A tryptophan on a β-strand, with a helix running alongside, is the landmark of this site on a Fis family transcriptional regulator from Marinomonas. The binder facing it is a helical minibinder of 80 residues. Every structure and every change in binding described here is predicted, not measured.

The target sequence: MVESSREVTLPACSSLLCIFMKKSDKKIDNALRSALTNVCEAALGKVDGFVWLTHVVNYNAFPNSLKIICVFETDEALANAIGAKQDDFFYLLINRELSAVNIQLNKLRQQVGFDTEEACERSHGGKWNERLAKLQPSMKLH

The starting binder: SEEEEEKAARALAILAGVPESEFEELLDDLRALYRLVKSGMTIHWLDMRILKARFEGKERFAELLKRYRAIAERRAREAQ

Predicted complex (target, then binder):
């Protein structure tokens, strides 16, 4: 039971829930999430400053609508990774893991982006749901 | 504020079923969970953060995230 005299605002269901999806889209989403989890695990072991990744997608325009965002802790960590060409590691790994689940991205390098917790804190108070919504306003966050 | 963050951590402890006897031990983990909750995270986000916590050897934090994930998933189903 939740004690609520000074209630913490917990995430609304729209922030934690994919809004109602067709069964075919759910199957693609499950495969995508599995592949991206594998990417995240491999990158955590190899890329300093990398924290996590996520995606936004409109299944009515999949796969071209898919955007994958690789998030680093700080602007400096991201800049260092880019200077060391570690973005190439993400492109290679994402392509490999998506291919393993039969997902092909036509413009992979345009569909993979990089961001930071620091930038999100600065511009959106740390609210990733608000920041990611600007990428594709008609899309559901995953 | 630090005081607001601690109040939020106590509310999250109650929600996640953390016994009061464990609260002080888990306070920093509960603060970290609160910051994640404020970010508006999705279920997949929680799975990514659980993976990170385990990679860092933070098994207590990973377990806390799992408890919260189960609650968030149940609330999402009930809202349909």
């Amino acid at each position: 039971m939740v004690e609520s005299s000074r209630e913490v605002t917990l995430p609304a269901c729209s922030s934690l829930l994919c809004i109602f999806m067709k069964k075919s889209d759910k199957k693609i989403d499950n495969a995508l999430r599995s592949a991206l989890t594998n990417v995240c695990e491999a990158a955590l072991g190899k890329v300093d400053g990398f924290v996590w990744l996520t995606h936004v997608v409109n299944y009515n325009a999949f796969p071209n609508s898919l955007k994958i965002i690789c998030v680093f802790e700080t602007d400096e960590a991201l800049a260092n990774a880019i200077g060391a060409k570690q973005d190439d590691f993400f492109y290679l790994l994402i392509n490999r893991e998506l291919s393993a689940v039969n997902i092909q991205l036509n413009k992979l390098r345009q569909q993979v982006g990089f961001d930071t917790e620091e930038a999100c804190e600065r511009s959106h108070g740390g609210k990733w749901n608000e920041r990611l919504a600007k990428l594709q306003p008609s899309m559901k966050l995953h | 504020s630090e005081e607001e963050e601690e109040k939020a951590a106590r509310a999250l402890a109650i929600l996640a079923g953390v016994p009061e006897s464990e609260f002080e031990e888990l306070l920093d983990d509960l603060r970290a969970l609160y910051r994640l909750v404020k970010s508006g995270m999705t279920i997949h986000w929680l799975d990514m953060r659980i993976l990170k916590a385990r990679f860092e050897g933070k098994e207590r934090f990973a377990e806390l995230l799992k408890r919260y994930r189960a609650i968030a998933e149940r609330r999402a189903r009930e809202a349909q």

The first variant, L12A, is classed as affinity-neutral in the prediction. Leu12, in the binder's first helix, only grazes target Leu10, and alanine makes no lasting contact. The binder shifts, its Val37 leaving target Pro11 and its His44 losing hydrogen bonds to target Arg33 and Thr37, at no apparent net cost. The starting design remains the current lead.

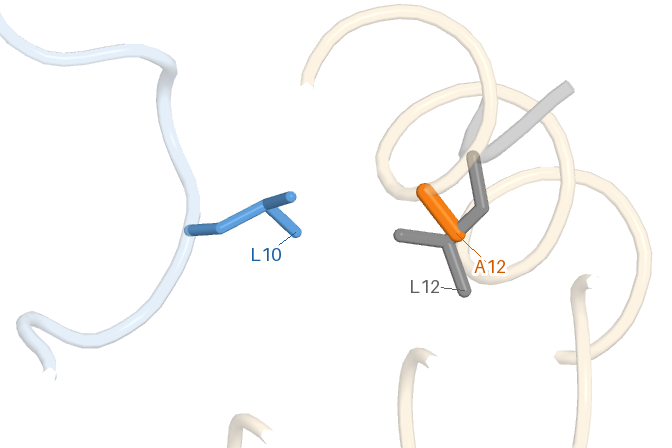
L12A beside target Leu10, with the old side chain in gray, the new one in orange and the target in blue. Dashes in these pictures mark polar contacts in a single prediction; a bond that most other predictions lack is treated as absent in the text.

The binder is next altered by S39K, and its predicted grip loosens. In a binder loop, Ser39 makes main-chain hydrogen bonds with the backbone of target Trp128 and Asn129. With lysine the binder cannot be placed reliably, perhaps because so close an approach leaves little room for a long, charged side chain. Serine stays.

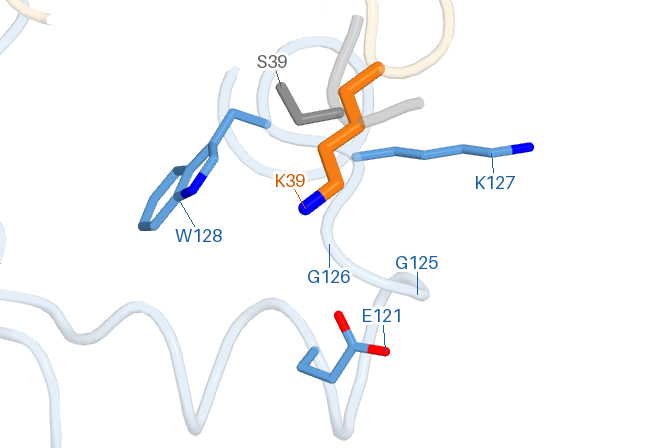
S39K with target Glu121 and the stretch from Gly125 to Trp128.

The expected effect of W45Q on affinity is beneficial. Trp45, on the binder's third helix, lies against target Trp52, Thr54, Trp128 and Leu132. Glutamine keeps the Trp52 contact and hydrogen-bonds to Thr54. As the binder resettles, its Met48 trades target Leu36 for Trp52, its Val37 leaves target Pro11, and its Ser39 loses the bond to target Asn129. A slimmer side chain that can pair with the threonine hydroxyl seems to suit this strand better than a large ring. This variant becomes the current lead.

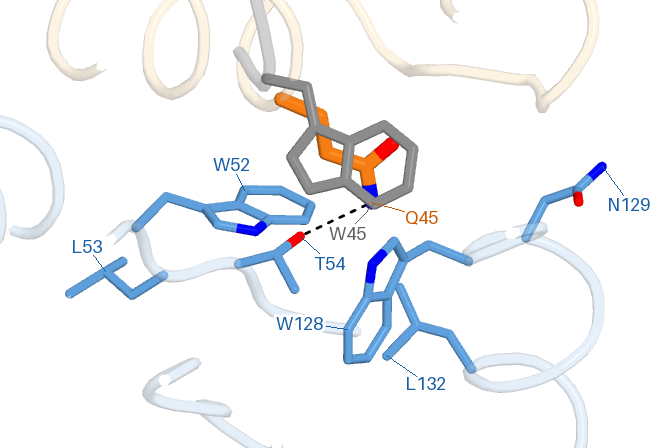
W45Q among target Trp52, Thr54, Trp128, Asn129 and Leu132.

The M48R+K52E variant shows far poorer predicted binding. In the current lead, binder Met48 nestles among target Thr37, Cys40, Trp52 and Leu53, while binder Lys52 leans on target Val51. The variant has no dependable bound arrangement. Putting a charge into that largely nonpolar pocket is a plausible cause, but the two substitutions cannot be separated, and both are dropped.

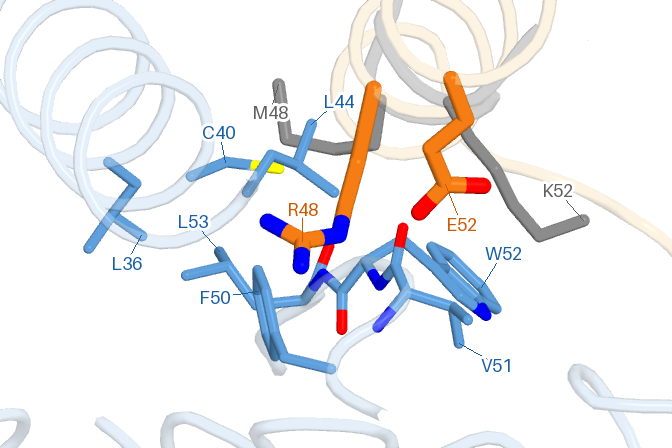
M48R+K52E laid onto the earlier design's pose, near target Leu36, Cys40, Val51, Trp52 and Leu53.

M48W, on its own, is predicted to be strongly affinity-reducing. Methionine is unbranched and flexible, able to thread between the target's helix and strand, whereas the rigid indole is probably too bulky for that space. No convincing complex emerges, and the binder keeps Met48.

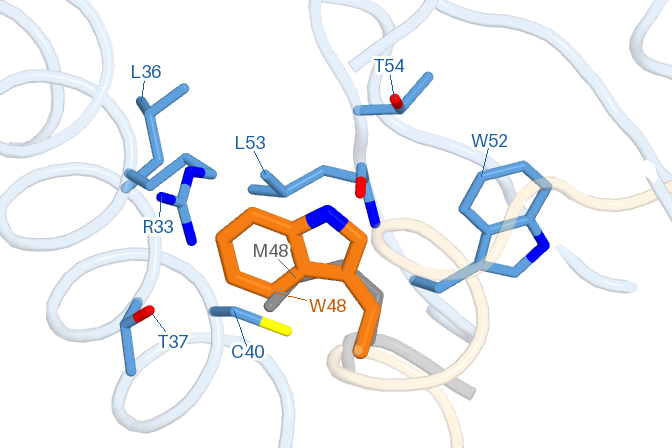
M48W with target Leu36, Thr37, Cys40, Trp52 and Leu53.

Altering the binder by Q80R leaves its modelled grip about as it was. The binder's terminal glutamine has no regular partner here, and arginine merely brushes target Ile19. Binder Ile43 picks up a contact with target Leu16, but this brings no clear advantage, and the substitution is not retained.

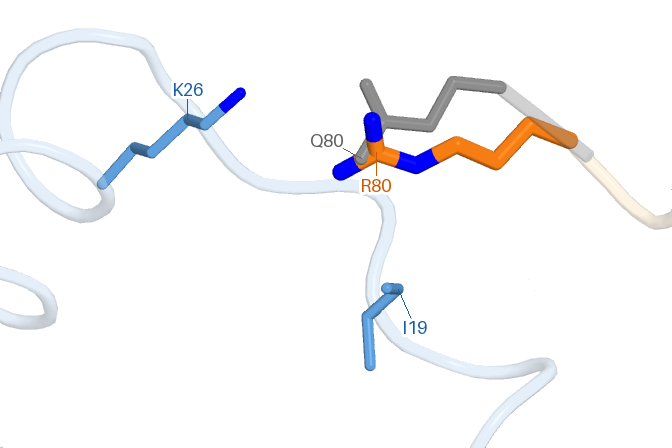
Q80R near target Ile19 and Lys26.

From A11G, no real effect on affinity is expected. Neither alanine nor glycine at this position in the binder's first helix holds a persistent contact. The binder moves and its Gln45 gains packing against target Thr54, yet the current lead stands.

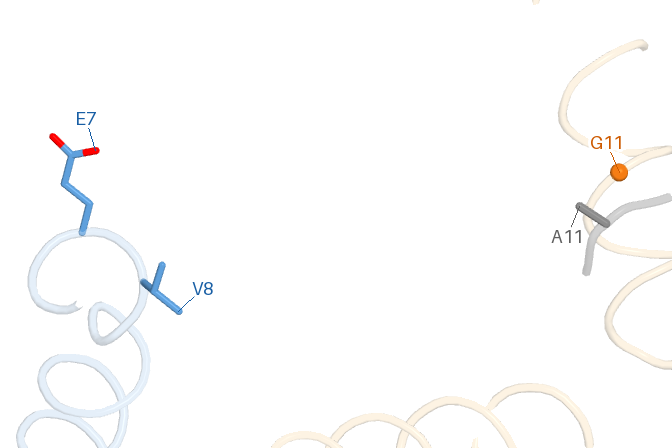
A11G beside target Glu7 and Val8.

The L46R+K52V variant is computed to bind far more poorly. Binder Leu46 has no stable contact with the target, and binder Lys52 rests on target Val51; once both are replaced, the binder's placement is uncertain. Arginine could disturb the binder's own packing, and valine is shorter than lysine and less comfortable in a helix. Either might be responsible, and neither is kept.

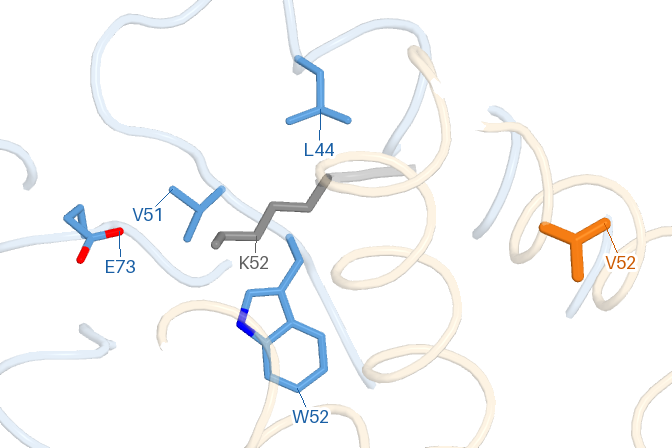
K52V, with the variant laid onto the earlier design's pose, near target Leu44, Val51, Trp52 and Glu73.

R49K is classed as affinity-enhancing in the prediction. Arg49, on the binder's third helix, lies against target Trp52 and forms a salt bridge with target Glu117, and lysine does the same. Both offer an aliphatic stem for the ring and a positive tip for the carboxylate. The binder's position changes, but the contacts do not explain the gain. Lys49 joins Gln45 in the current lead.

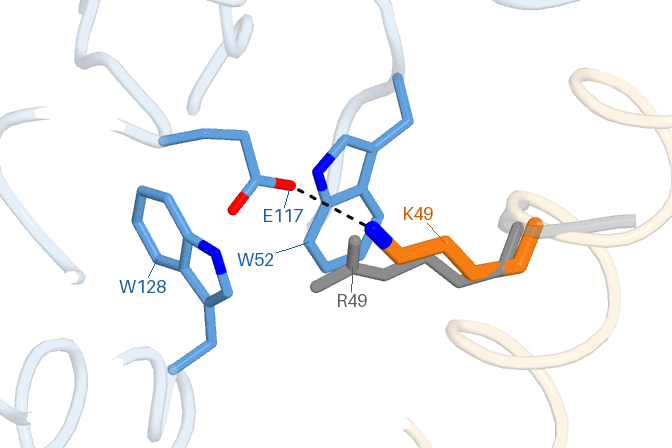
R49K with target Trp52, Glu117 and Trp128.

The binder is then altered by T42L+A76E, which tightens its predicted hold. In the binder's loop, Thr42 contacts target Leu141 and His142 at the chain's end, bonding to the His142 backbone; leucine sits against target Ser14 instead. On the binder's fourth helix, Ala76 only skims target Leu16, whereas glutamate rests on target Ser15.

The interface rearranges too. Binder Met41 reaches target Trp52, binder Met48 regains target Leu36, and binder His44 exchanges its hydrogen bonds to target Arg33 and Thr37 for one to His55. The benefit may come from this reseating, and neither substitution can claim it alone. Both are carried forward.

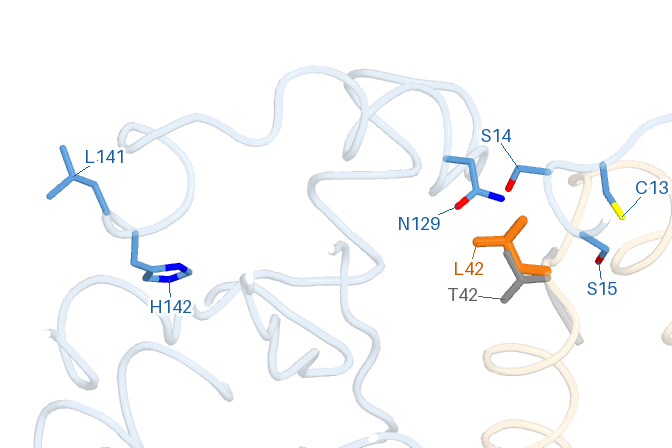
T42L with target Ser14, Ser15, Asn129, Leu141 and His142.

The computed effect of M48A+E76R on affinity is severely detrimental. Alanine presumably cannot fill the space that binder Met48 occupies among target Leu36, Thr37, Cys40 and Leu53, while arginine reverses the charge next to target Ser15. With no trustworthy bound structure, their shares of the loss are unknown, and the pair is discarded.

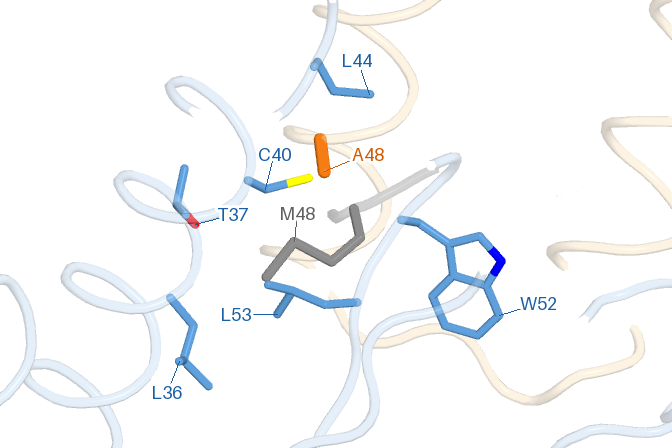
M48A amid target Leu36, Thr37, Cys40, Trp52 and Leu53.

The L15R+H44S variant shows much poorer binding in the prediction. Binder Leu15 makes no sustained contact in the current lead, but binder His44 lies against target Arg33 and His55 and hydrogen-bonds to the latter. The variant finds no well-defined position. Serine may be too short to do the histidine's job, though a new charge in the first helix could also hurt. Both are left behind.

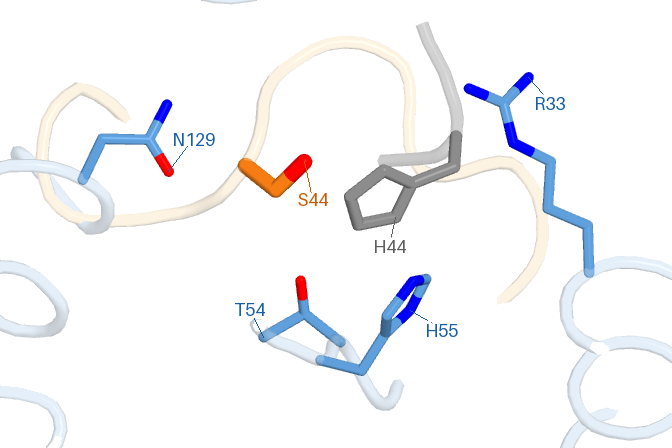
H44S, with the variant laid onto the earlier design's pose, near target Arg33, Thr54, His55 and Asn129.

M48I+Y68W falls in the strongly affinity-reducing class, as modelled. Binder Met48 occupies the pocket between helix and strand, and binder Tyr68, on the fourth helix, contacts target Leu10. The variant cannot be positioned with any assurance. Isoleucine is nonpolar but shorter and β-branched, so shape may matter in the pocket, although the larger ring at binder position 68 is another suspect. The current lead is unchanged.

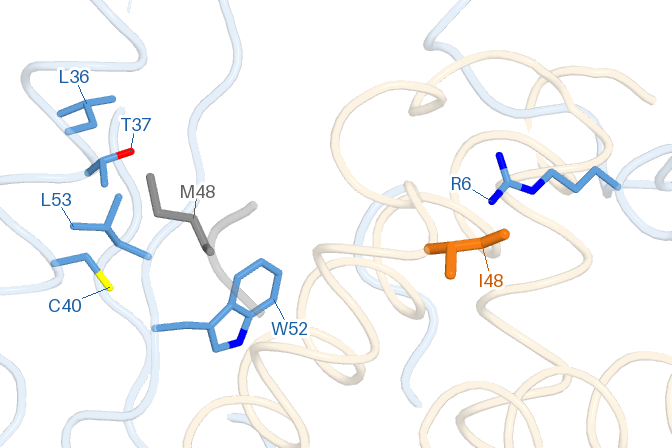
M48I, with the variant laid onto the earlier design's pose, among target Leu36, Thr37, Cys40, Trp52 and Leu53.

When the binder is altered by L42S+H44E, its expected grip loosens greatly. The substitutions remove the leucine that meets target Ser14 and the imidazole that lies against target Arg33 and His55. One might expect glutamate to pair with that arginine, but no credible complex results. Lost packing at either position could be the reason, and the binder retains Leu42 and His44.

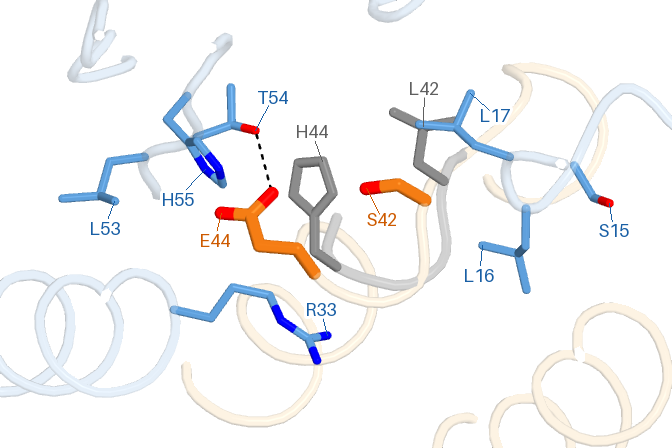
L42S+H44E with target Ser15, Leu16, Arg33, Thr54 and His55.

The predicted effect of S39G+K49R+E56D on affinity is beneficial. Binder Ser39 by now only brushes target Gly126 and Lys127, and glycine touches target Lys127 and Asn129 just as lightly. The restored binder Arg49 keeps the contacts with target Trp52 and Glu117, and neither acid at binder position 56 engages the target steadily.

As the binder shifts, its Lys38 gains a hydrogen bond to the backbone of target Gly125 and its Met41 leaves target Trp52. Glycine may let the loop settle more easily, but no substitution is isolated, so this does not show that arginine now beats lysine. All three enter the current lead.

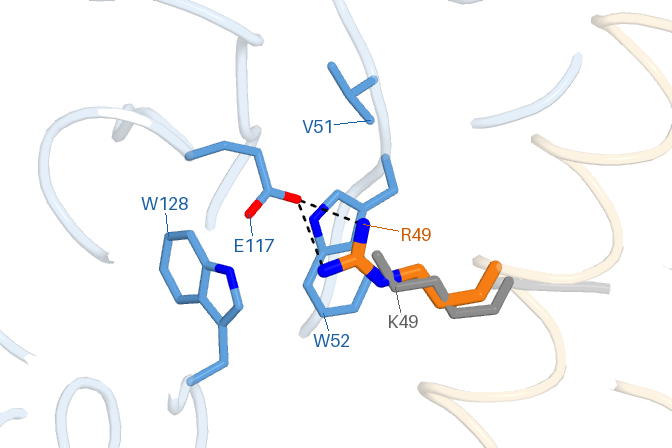
K49R with target Val51, Trp52, Glu117 and Trp128.

The I43G+M48L+L51I variant shows far poorer computed binding. At binder position 48, leucine still meets target Thr37, Cys40 and Leu53 but misses Leu36 and Trp52. Binder Leu51 spans target Cys40, Glu41 and Leu44, of which isoleucine keeps only Glu41. Glycine gives up binder Ile43's slight touch on target Arg33 and may weaken the helix.

In the shifted complex, the binder loop gains contacts with target Trp52, Trp128 and Asn129, but binder His44, Gln45 and Gln80 lose theirs with target His55, Asn129 and Ile19, respectively. Thinner packing along the third helix probably outweighs the gains, and the variant is set aside.

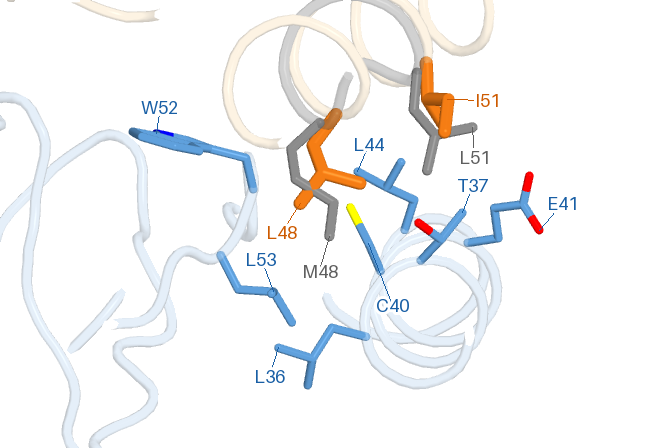
M48L+L51I against target Leu36, Cys40, Glu41, Leu44, Trp52 and Leu53.

K7E+Y68F+E76D is predicted to be affinity-reducing. Binder position 7 has no consistent contact with either charge, and phenylalanine preserves the tyrosine's packing against target Leu10. Aspartate at binder position 76 leaves target Ser15 and only grazes Cys18. Binder Lys38 also loses its bond to target Gly125, and binder Gln80 comes off target Ile19. The acid's shorter reach is one possible cause, untested alone. None of these is adopted.

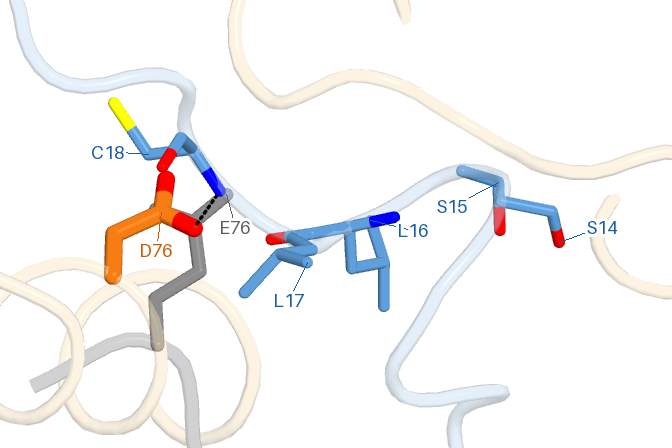
E76D beside the target stretch from Ser14 to Cys18.

Altering the binder by A72F loosens its modelled grip. Ala72, on the binder's fourth helix, has no regular target partner, and phenylalanine reaches target Ser14. However, binder Lys38 and Gln80 again part from target Gly125 and Ile19. The ring may crowd a spot that binder Leu42 already covers, so alanine stays.

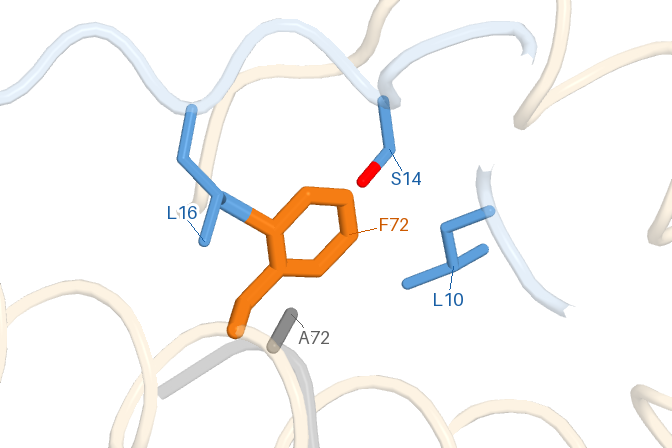
A72F with target Leu10, Ser14 and Leu16.

The best design is therefore the lead that emerges from S39G+K49R+E56D. It differs from the start by S39G+T42L+W45Q+E56D+A76E, with position 49 back at arginine. It is predicted to bind far better than the starting design, and its interface is modelled with confidence.

Its sequence: SEEEEEKAARALAILAGVPESEFEELLDDLRALYRLVKGGMLIHQLDMRILKARFDGKERFAELLKRYRAIAERREREAQ

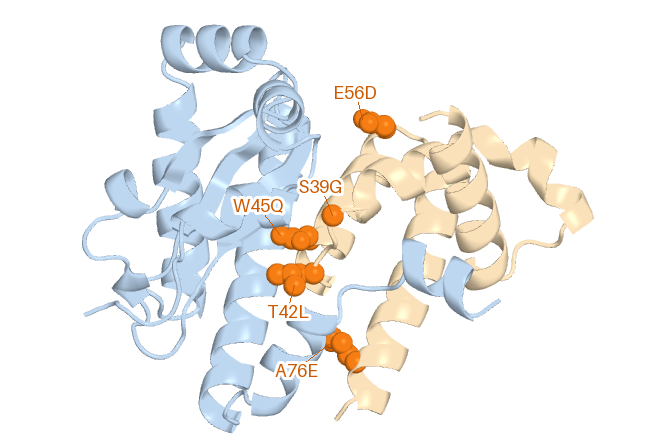
The whole final complex, with the target in pale blue, the binder in pale orange and the side chains that differ from the start as orange spheres.

What the predictions favor against this target is a binder helix laid along the seam between the target's helix and its Trp52 strand. At the centre they favor a long, flexible, nonpolar side chain, binder Met48, reaching target Leu36, Thr37, Cys40, Trp52 and Leu53. Every variant replacing it fares far worse, although only tryptophan is tested alone. Binder Leu51 and Phe55 continue the nonpolar packing along the target helix, and binder Lys52 rests on target Val51.

Around that core, the preferred chemistry is more polar: glutamine at binder position 45 to bond with target Thr54 and Asn129, histidine at 44 against target Arg33 and His55, and lysine or arginine at 49 to cross target Trp52 and pair with Glu117. Binder Gly39, Leu42 and Glu76 suit the rim, on evidence from combined substitutions only. The predictions argue against a large ring at binder position 45, 48 or 72, against lysine at 39, and, more tentatively, against shortening, β-branching or adding charge to the side chains at the centre of the seam.